A helical surface that mixes hydrocarbon with charge poses a problem of balance: a partner must cover the nonpolar side chains without stranding the charged ones away from water. The target here, a coiled coil domain-containing protein from Malaciobacter, presents leucines, isoleucines and aromatic rings interspersed with arginines, lysines and glutamates. The binder is a three-helix miniprotein of 79 residues.

Target sequence: MTKKELYEKKIEGRLQELKDEISILKTRVDNAKTEVKLEYVNQLENLKNLEQIAEKNLDEFKNKSDDTWEKFKENIEESWDKLSCEITQLKKKFKENE

Starting binder: QNNDDIIIMFNFFTFFLLLDFIERRRRRAAESGGGDDEEEEALADILRAAQIANNANQAVEDNPDLAEQLMSDMRSFFQ

Co-folded model of the target and the binder:
């Protein structure tokens, strides 16, 4: 098994985690109060869209040459360990002018 | 590096960022007792984070030149 194939399996594993999260979140949205339920159903579509994008990109990644994916892998792994705090800062950046 | 590779890289970057957030937010809610109010707050936070990730992905799809700037901003925040 090549190093690229091992990384593909890692991405597939993370993709399955998102699918499982979508299922869990759907149950909670279905049980949400009527006032916010429609809004939450619409927002859940954002997660489903991200899952669909990740599947499409995984297929494209499988077709990439070894040289291209090595650069991609280095960028992802360099960022991976530090990502947990950045969602808050990303939210601030995209909430501009509230 | 071509624009398609940049878009794919950025999409996976935001994807992994979001998964990390979801895991940590659920852990925080569970450690705070896991009541209905804590779970509702976690749900709202997760859904907002997903919208932010979608918006970032769309911005890069519309203009791949933004990808390096947005990734650089995120790296700066990690330091």
């Amino acid at each position: 098994m090549t190093k690229k194939e091992l990384y593909e399996k890692k991405i597939e594993g993370r993709l399955q985690e998102l699918k499982d999260e979508i299922s869990i979140l759907k149950t909670r949205v279905d049980n949400a109060k009527t006032e916010v339920k429609l809004e939450y159903v619409n927002q859940l579509e954002n997660l489903k869209n991200l899952e669909q994008i990740a599947e499409k990109n995984l297929d494209e990644f499988k077709n990439k040459s070894d040289d291209t994916w090595e650069k991609f892998k280095e960028n992802i792994e360099e960022s991976w360990d530090k990502l947990s705090c950045e969602i808050t800062q990303l939210k601030k950046k995209f909430k501009e002018n509230e | 590096q071509n624009n398609d590779d940049i878009i794919i890289m950025f999409n996976f970057f935001t994807f992994f960022l979001l998964l990390d957030f979801i895991e940590r937010r659920r852990r925080r809610a569970a450690e705070s007792g896991g009541g209905d109010d804590e779970e509702e707050e976690a749900l709202a936070d997760i859904l907002r984070a997903a919208q932010i990730a979608n918006n970032a992905n769309q911005a890069v799809e519309d203009n791949p030149d933004l990808a390096e700037q947005l990734m650089s901003d995120m790296r700066s925040f990690f330091q």

Every structure described, and every gain, loss or absence of effect, is a computational estimate and not a measurement. Each variant is made from, and compared with, the best design so far, called the parent.

The F16I substitution is predicted to compromise affinity for the target. Phe16, in the binder's first helix, rests against target Arg14, Ile76 and Trp80. The variant cannot be placed reliably, so its contacts are unknown. Isoleucine, branched close to the backbone, may simply be the wrong shape here.

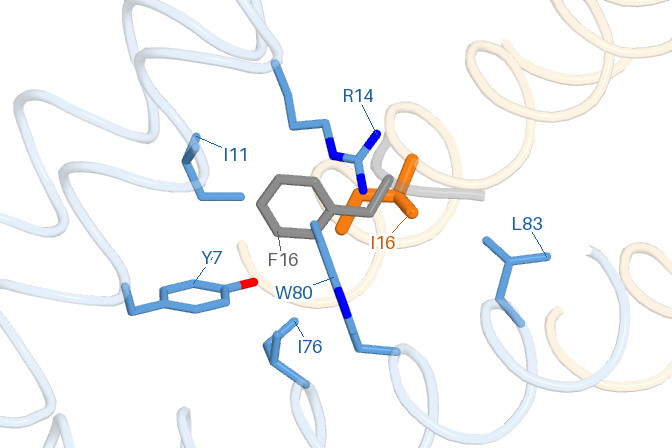
F16I near target Arg14, Ile76 and Trp80, with the old side chain gray, the new one orange and target residues blue. The close-ups each come from a single predicted structure, whose polar contacts are dashed; the discussion ignores those that don't recur across predictions.

When R26N is modeled, the complex is stabilized. Binder Arg26, in the first helix, forms a salt bridge with target Glu21. In a shifted pose, Asn26 hydrogen-bonds to both Glu21 and Arg28 of the target, and binder Glu39 gains a backbone hydrogen bond to that arginine. An amide, being both donor and acceptor, plausibly suits a place between opposite charges. This variant becomes the parent.

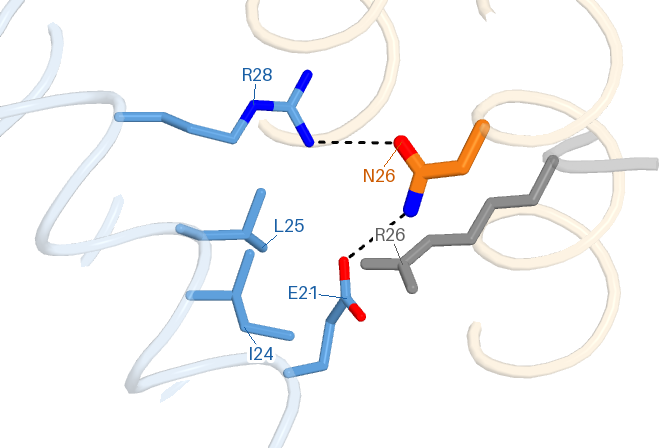
R26N with target Glu21, Leu25 and Arg28.

If Q51R and R75Q are made, the binder is expected to bind about equally well. Binder position 51 only grazes the target with either side chain. In the third helix, Gln75 exchanges the arginine's salt bridge to target Glu86 for contact with Leu83, suggesting that this ion pair is dispensable. The parent is retained.

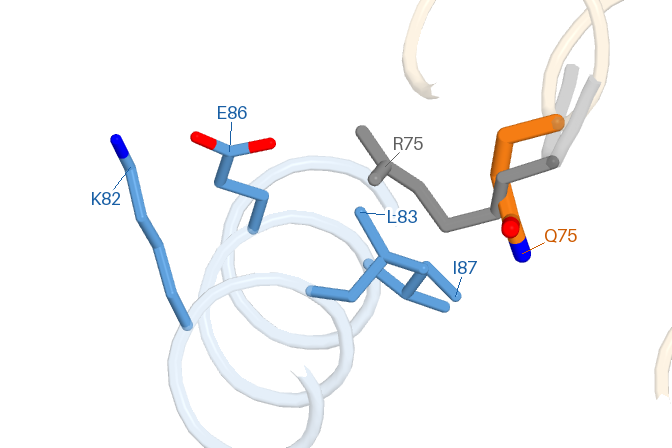
R75Q with target Leu83 and Glu86.

Together, I8M and F16D boost predicted affinity. Binder Met8 keeps the isoleucine's contacts with target Asn57, Glu60 and Phe72 and reaches Phe61 and Lys64 as well. Asp16 gives up aromatic packing for a salt bridge and a backbone hydrogen bond to target Arg14, which binder Asp20 now also pairs with. Charge complementarity is a plausible benefit, although the two substitutions are not separated here. Both are carried forward.

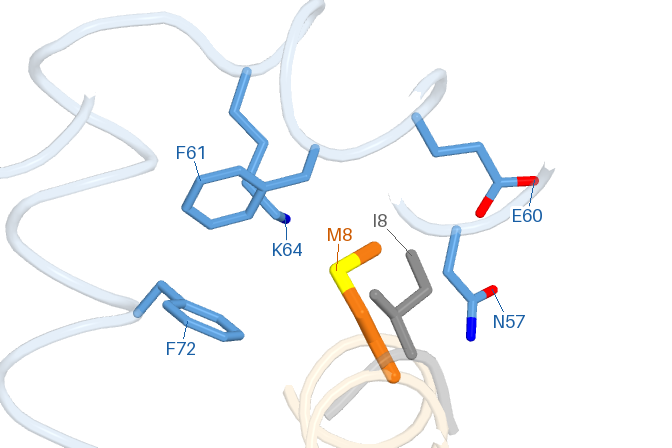
I8M with target Asn57, Glu60, Phe61, Lys64 and Phe72.

When E39D and M71Y are modeled, the complex is essentially unaffected. Binder Asp39 preserves the backbone hydrogen bond to target Arg28, and Tyr71 lies against target Leu83 as the methionine does. Each replacement appears to do its predecessor's job, and neither is adopted.

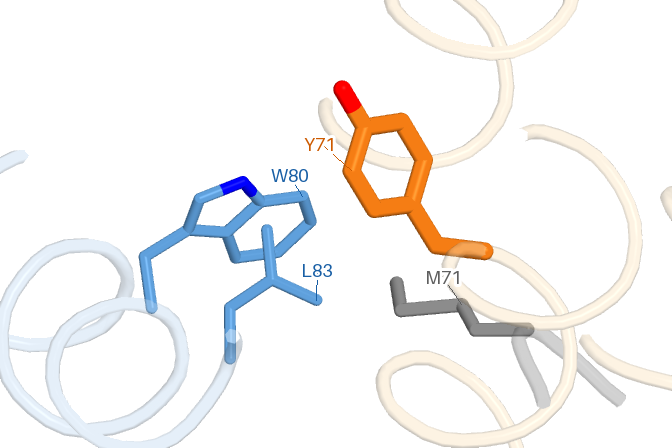
M71Y with target Trp80 and Leu83.

If N11Q is made, the binder should bind about as well as before, by the prediction. The longer amide keeps binder position 11 against target Ile53 and adds a hydrogen bond to Asn57. That bond may merely replace one to water, and the parent stands.

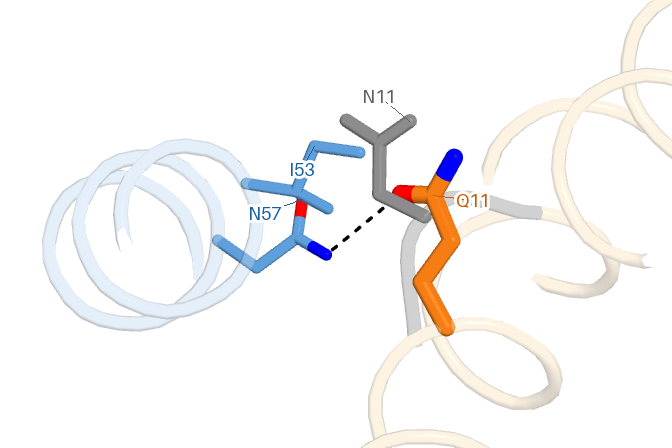
N11Q with target Ile53 and Asn57.

The L43Y substitution lowers predicted affinity. Leu43, in the binder's second helix, nestles among target Arg28, Val29 and Tyr40, whereas Tyr43 meets only Leu25. The pose shifts, binder Asn26 and Glu39 lose their hydrogen bonds to target Arg28, and binder Ile46 leaves target Leu25. The ring seems not to fit the leucine's niche.

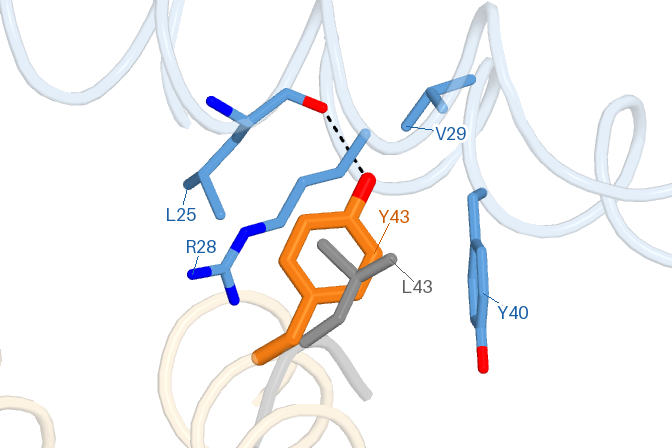
L43Y with target Leu25, Arg28, Val29 and Tyr40.

When F12L and L47V are modeled, the complex is severely destabilized. In the parent, binder Phe12 contacts target Tyr7, Ile11 and Asn57, and binder Leu47 contacts target Tyr40, Gln43 and Leu44. No dependable arrangement emerges for the variant. Both substitutions shrink a nonpolar side chain and could leave gaps, but their shares of the loss are unknown.

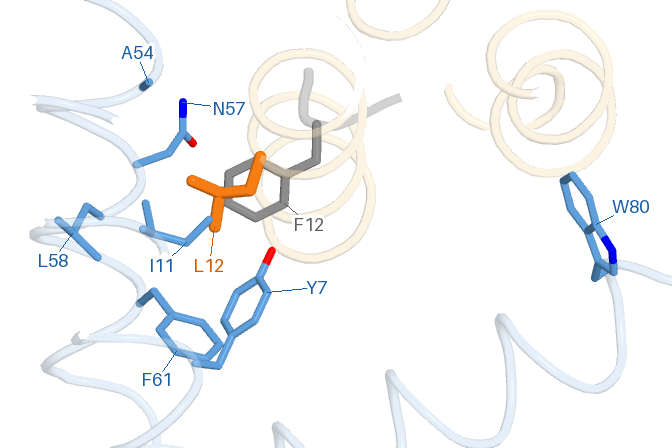
F12L with target Tyr7, Ile11, Asn57 and Phe61.

If A44W is made, the binder is predicted to bind worse. Ala44, in its second helix, just brushes target Tyr40. Tryptophan lies against both Glu39 and Tyr40 of the target, while farther along, binder Asn54 trades packing against target Asn46 for Leu50. The contacts offer no clear explanation, but added surface is evidently no guarantee of improvement.

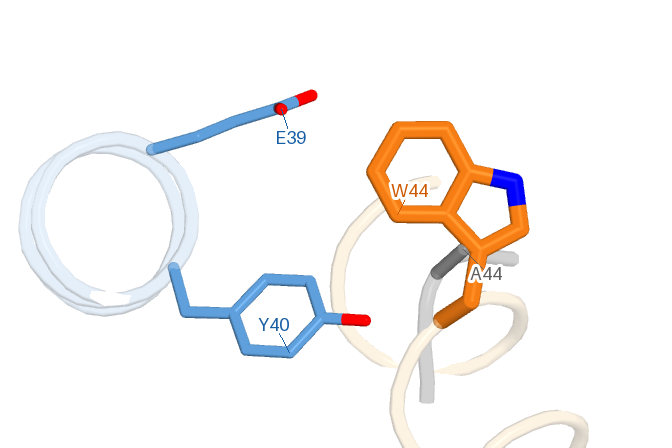
A44W with target Glu39 and Tyr40.

The R25W substitution is predicted to spare affinity. Neither side chain at this position in the binder's first helix makes lasting contact with the target, which probably explains why so drastic a chemical change is tolerated. The parent is unchanged.

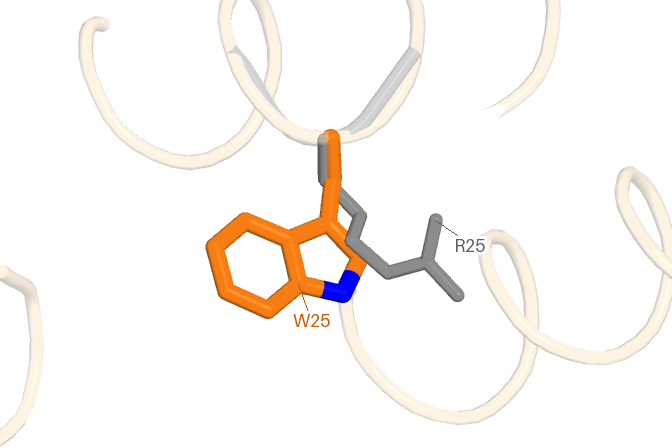
R25W, with the old binder laid onto the new pose and no target residue close enough to draw.

When L19Q and L47M are modeled, the complex is strongly destabilized. Yet the neighbors are the same: binder Gln19 still meets target Arg14, Glu17 and Leu18, and Met47 still meets Tyr40, Gln43 and Leu44. Among other changes, binder Glu40 loses its hydrogen bond to target Tyr40. An amide against a leucine, or a flexible methionine replacing a branched side chain, could be costly, but the contacts do not decide between them.

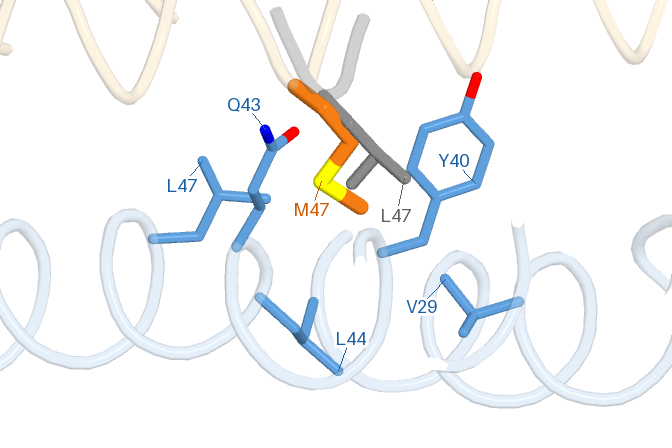
L47M with target Tyr40, Gln43 and Leu44.

If D5N and I22P are made, the binder is expected to bind far worse. Binder Asp5 forms a salt bridge with target Lys64, and Ile22 leans on target Glu21. The variant's position on the target is uncertain. Asparagine removes the charge, and proline, lacking a backbone NH, is likely to distort the first helix, so either could be responsible.

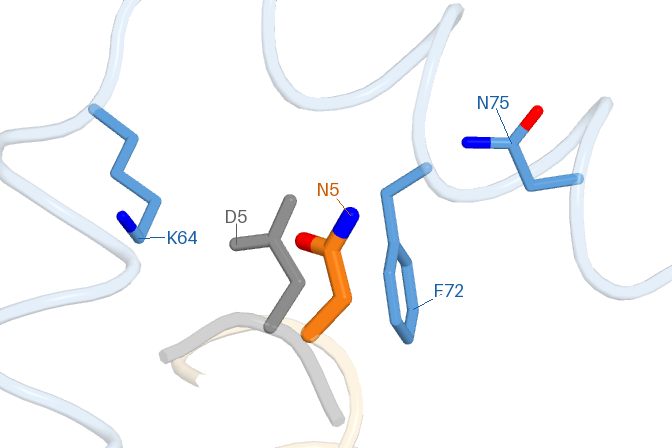
D5N with target Lys64, Phe72 and Asn75.

The combination of F15L and R24M raises predicted affinity. Binder Phe15 touches target Arg14, Leu15, Leu18 and Ala54, while the leucine replacing it keeps only Arg14 and Leu18. Met24 abandons the arginine's contact with target Phe94, and binder Asn26 loses its bond to target Glu21. These losses do not explain the gain, though a smaller side chain might seat the helix more comfortably. This variant becomes the parent.

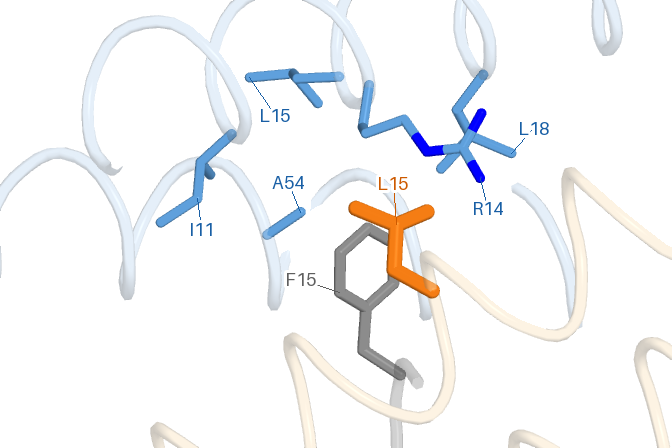
F15L with target Arg14, Leu15, Leu18 and Ala54.

When M8I and N11Q are modeled, the complex is about as stable as the parent's. Binder Ile8 retreats from target Phe61 and Lys64, while Gln11 adds Ala54 to its contact with Ile53. Since N11Q alone is also neutral, the methionine's extra reach appears inessential. Neither substitution is kept.

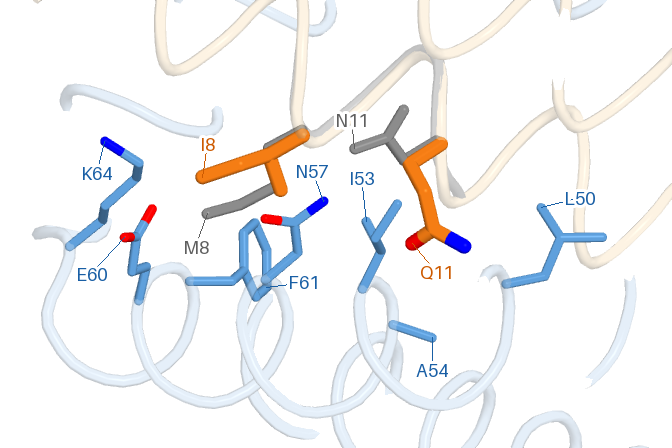
M8I and N11Q with target Ile53, Ala54, Asn57 and Glu60, the old binder laid onto the new pose.

If L47S and D73S are made, the binder is predicted to bind less well. Binder Ser47 retains target Gln43 but loses Tyr40 and Leu44, and binder Asn26 and Glu39 release target Arg28. Position 73 has no persistent target contact in either form, so lost nonpolar bulk at 47 is the likelier cause.

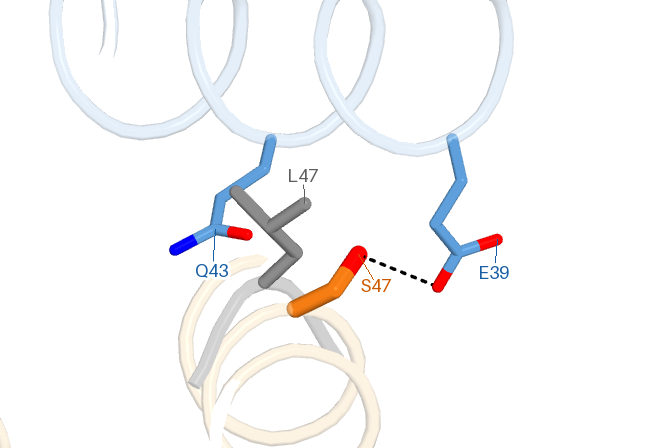
L47S with target Glu39 and Gln43, the old binder laid onto the new pose.

The L43E substitution sharply compromises predicted affinity. Binder Glu43 forms a salt bridge with target Arg28 and touches Leu25, but gives up Val29 and Tyr40. As with tyrosine here, binder Asn26 and Glu39 lose their bonds to the arginine. A new ion pair apparently cannot repay the loss of the leucine's fit.

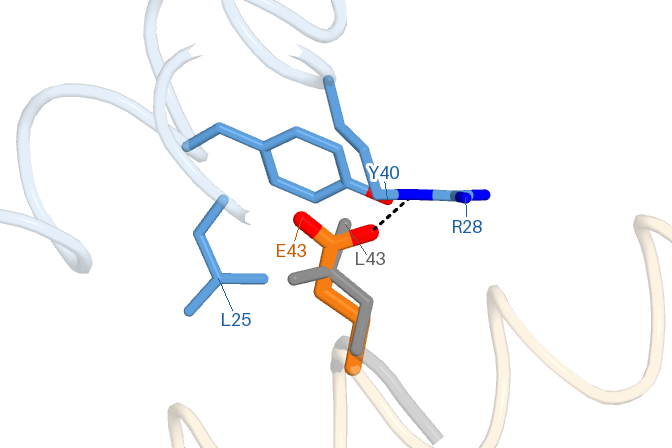
L43E with target Leu25, Arg28 and Tyr40, the old binder laid onto the new pose.

When N2S and A50T are modeled, the complex is greatly destabilized. Binder Ser2 all but loses target Asn75. Thr50 adds target Asn46 to the alanine's contact with target Leu47, while binder Leu47 parts from target Leu44 and binder Asn11 from target Ile53. Threonine may crowd a close approach between helices, although the change at position 2 could also contribute.

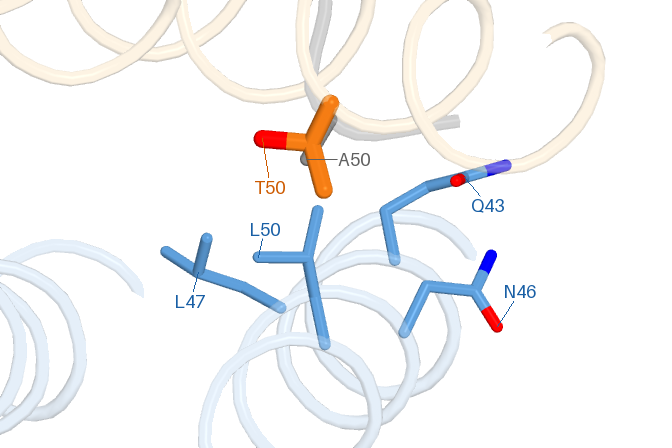
A50T with target Asn46, Leu47 and Leu50.

If D16E and A53F are made, the binder is expected to bind about equally well. Binder Glu16 keeps a salt bridge to target Lys10 and exchanges Arg14 for Lys91, while Phe53 only skims target Leu50, which the alanine rests against. With several basic partners in reach, acids of either length seem acceptable at 16. The parent stays.

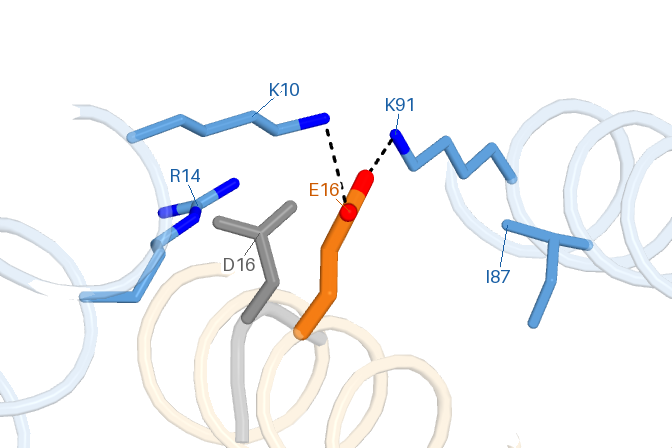
D16E with target Lys10, Arg14 and Lys91.

Together, L43F and I46F are predicted to weaken affinity severely. Binder Phe43 swaps target Val29 for Leu25, and Phe46 moves from Leu25 to target Glu21 and Leu47. Binder Asp16 and Asn26 lose hydrogen bonds to target Arg14 and Arg28, respectively. The two rings may wedge the surfaces apart, in keeping with the poor showing of tyrosine at 43.

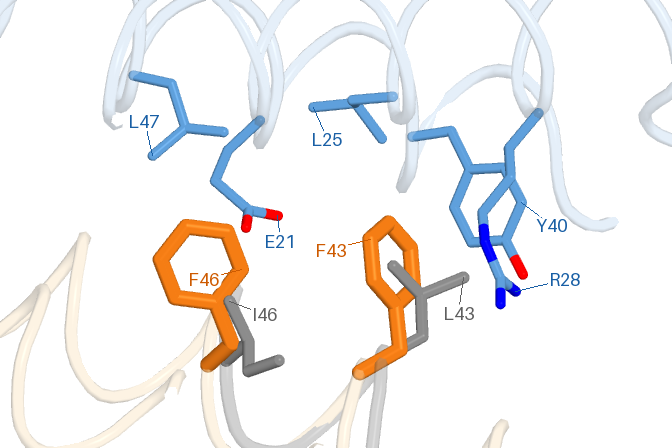
L43F and I46F with target Glu21, Leu25, Arg28, Tyr40 and Leu47, the old binder laid onto the new pose.

The best design overall carries I8M, F15L, F16D, R24M and R26N. It is predicted to bind far better than the starting binder, and its interface is modeled with confidence.

Final binder: QNNDDIIMMFNFFTLDLLLDFIEMRNRRAAESGGGDDEEEEALADILRAAQIANNANQAVEDNPDLAEQLMSDMRSFFQ

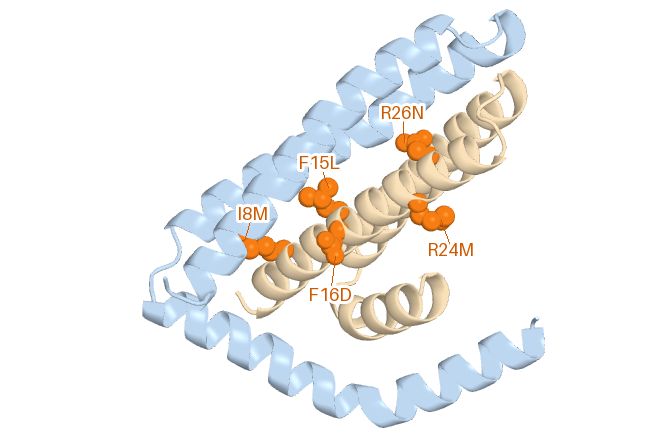
The final complex, with the target pale blue, the binder pale orange and side chains that differ from the start as orange spheres.

For this target, the predictions favor closely fitted nonpolar side chains on the binder's first two helices, bordered by complementary polar groups. The clearest preference is for leucine at binder position 43, against target Arg28, Val29 and Tyr40. Binder Leu47 beside target Tyr40 and Leu44, Phe12 beside Tyr7 and Ile11, Leu19 beside Leu18, and the small Ala50 also look worth preserving, though each is changed only alongside another substitution. Leucine serves well at 15, and either methionine or isoleucine at 8.

Among the polar positions, the models favor an acid at binder position 16, facing target Lys10 and Arg14, and asparagine at 26, whose bond to target Arg28 disappears in several weaker variants. Binder Asp5, paired with target Lys64, is prudent to keep, while positions 11 and 25 appear more forgiving. The predictions argue against rings or an acid at 43, tryptophan at 44, isoleucine at 16 and, probably, proline within the first helix. Throughout, they reward the fit and chemical match of a side chain more than the amount of target surface it touches.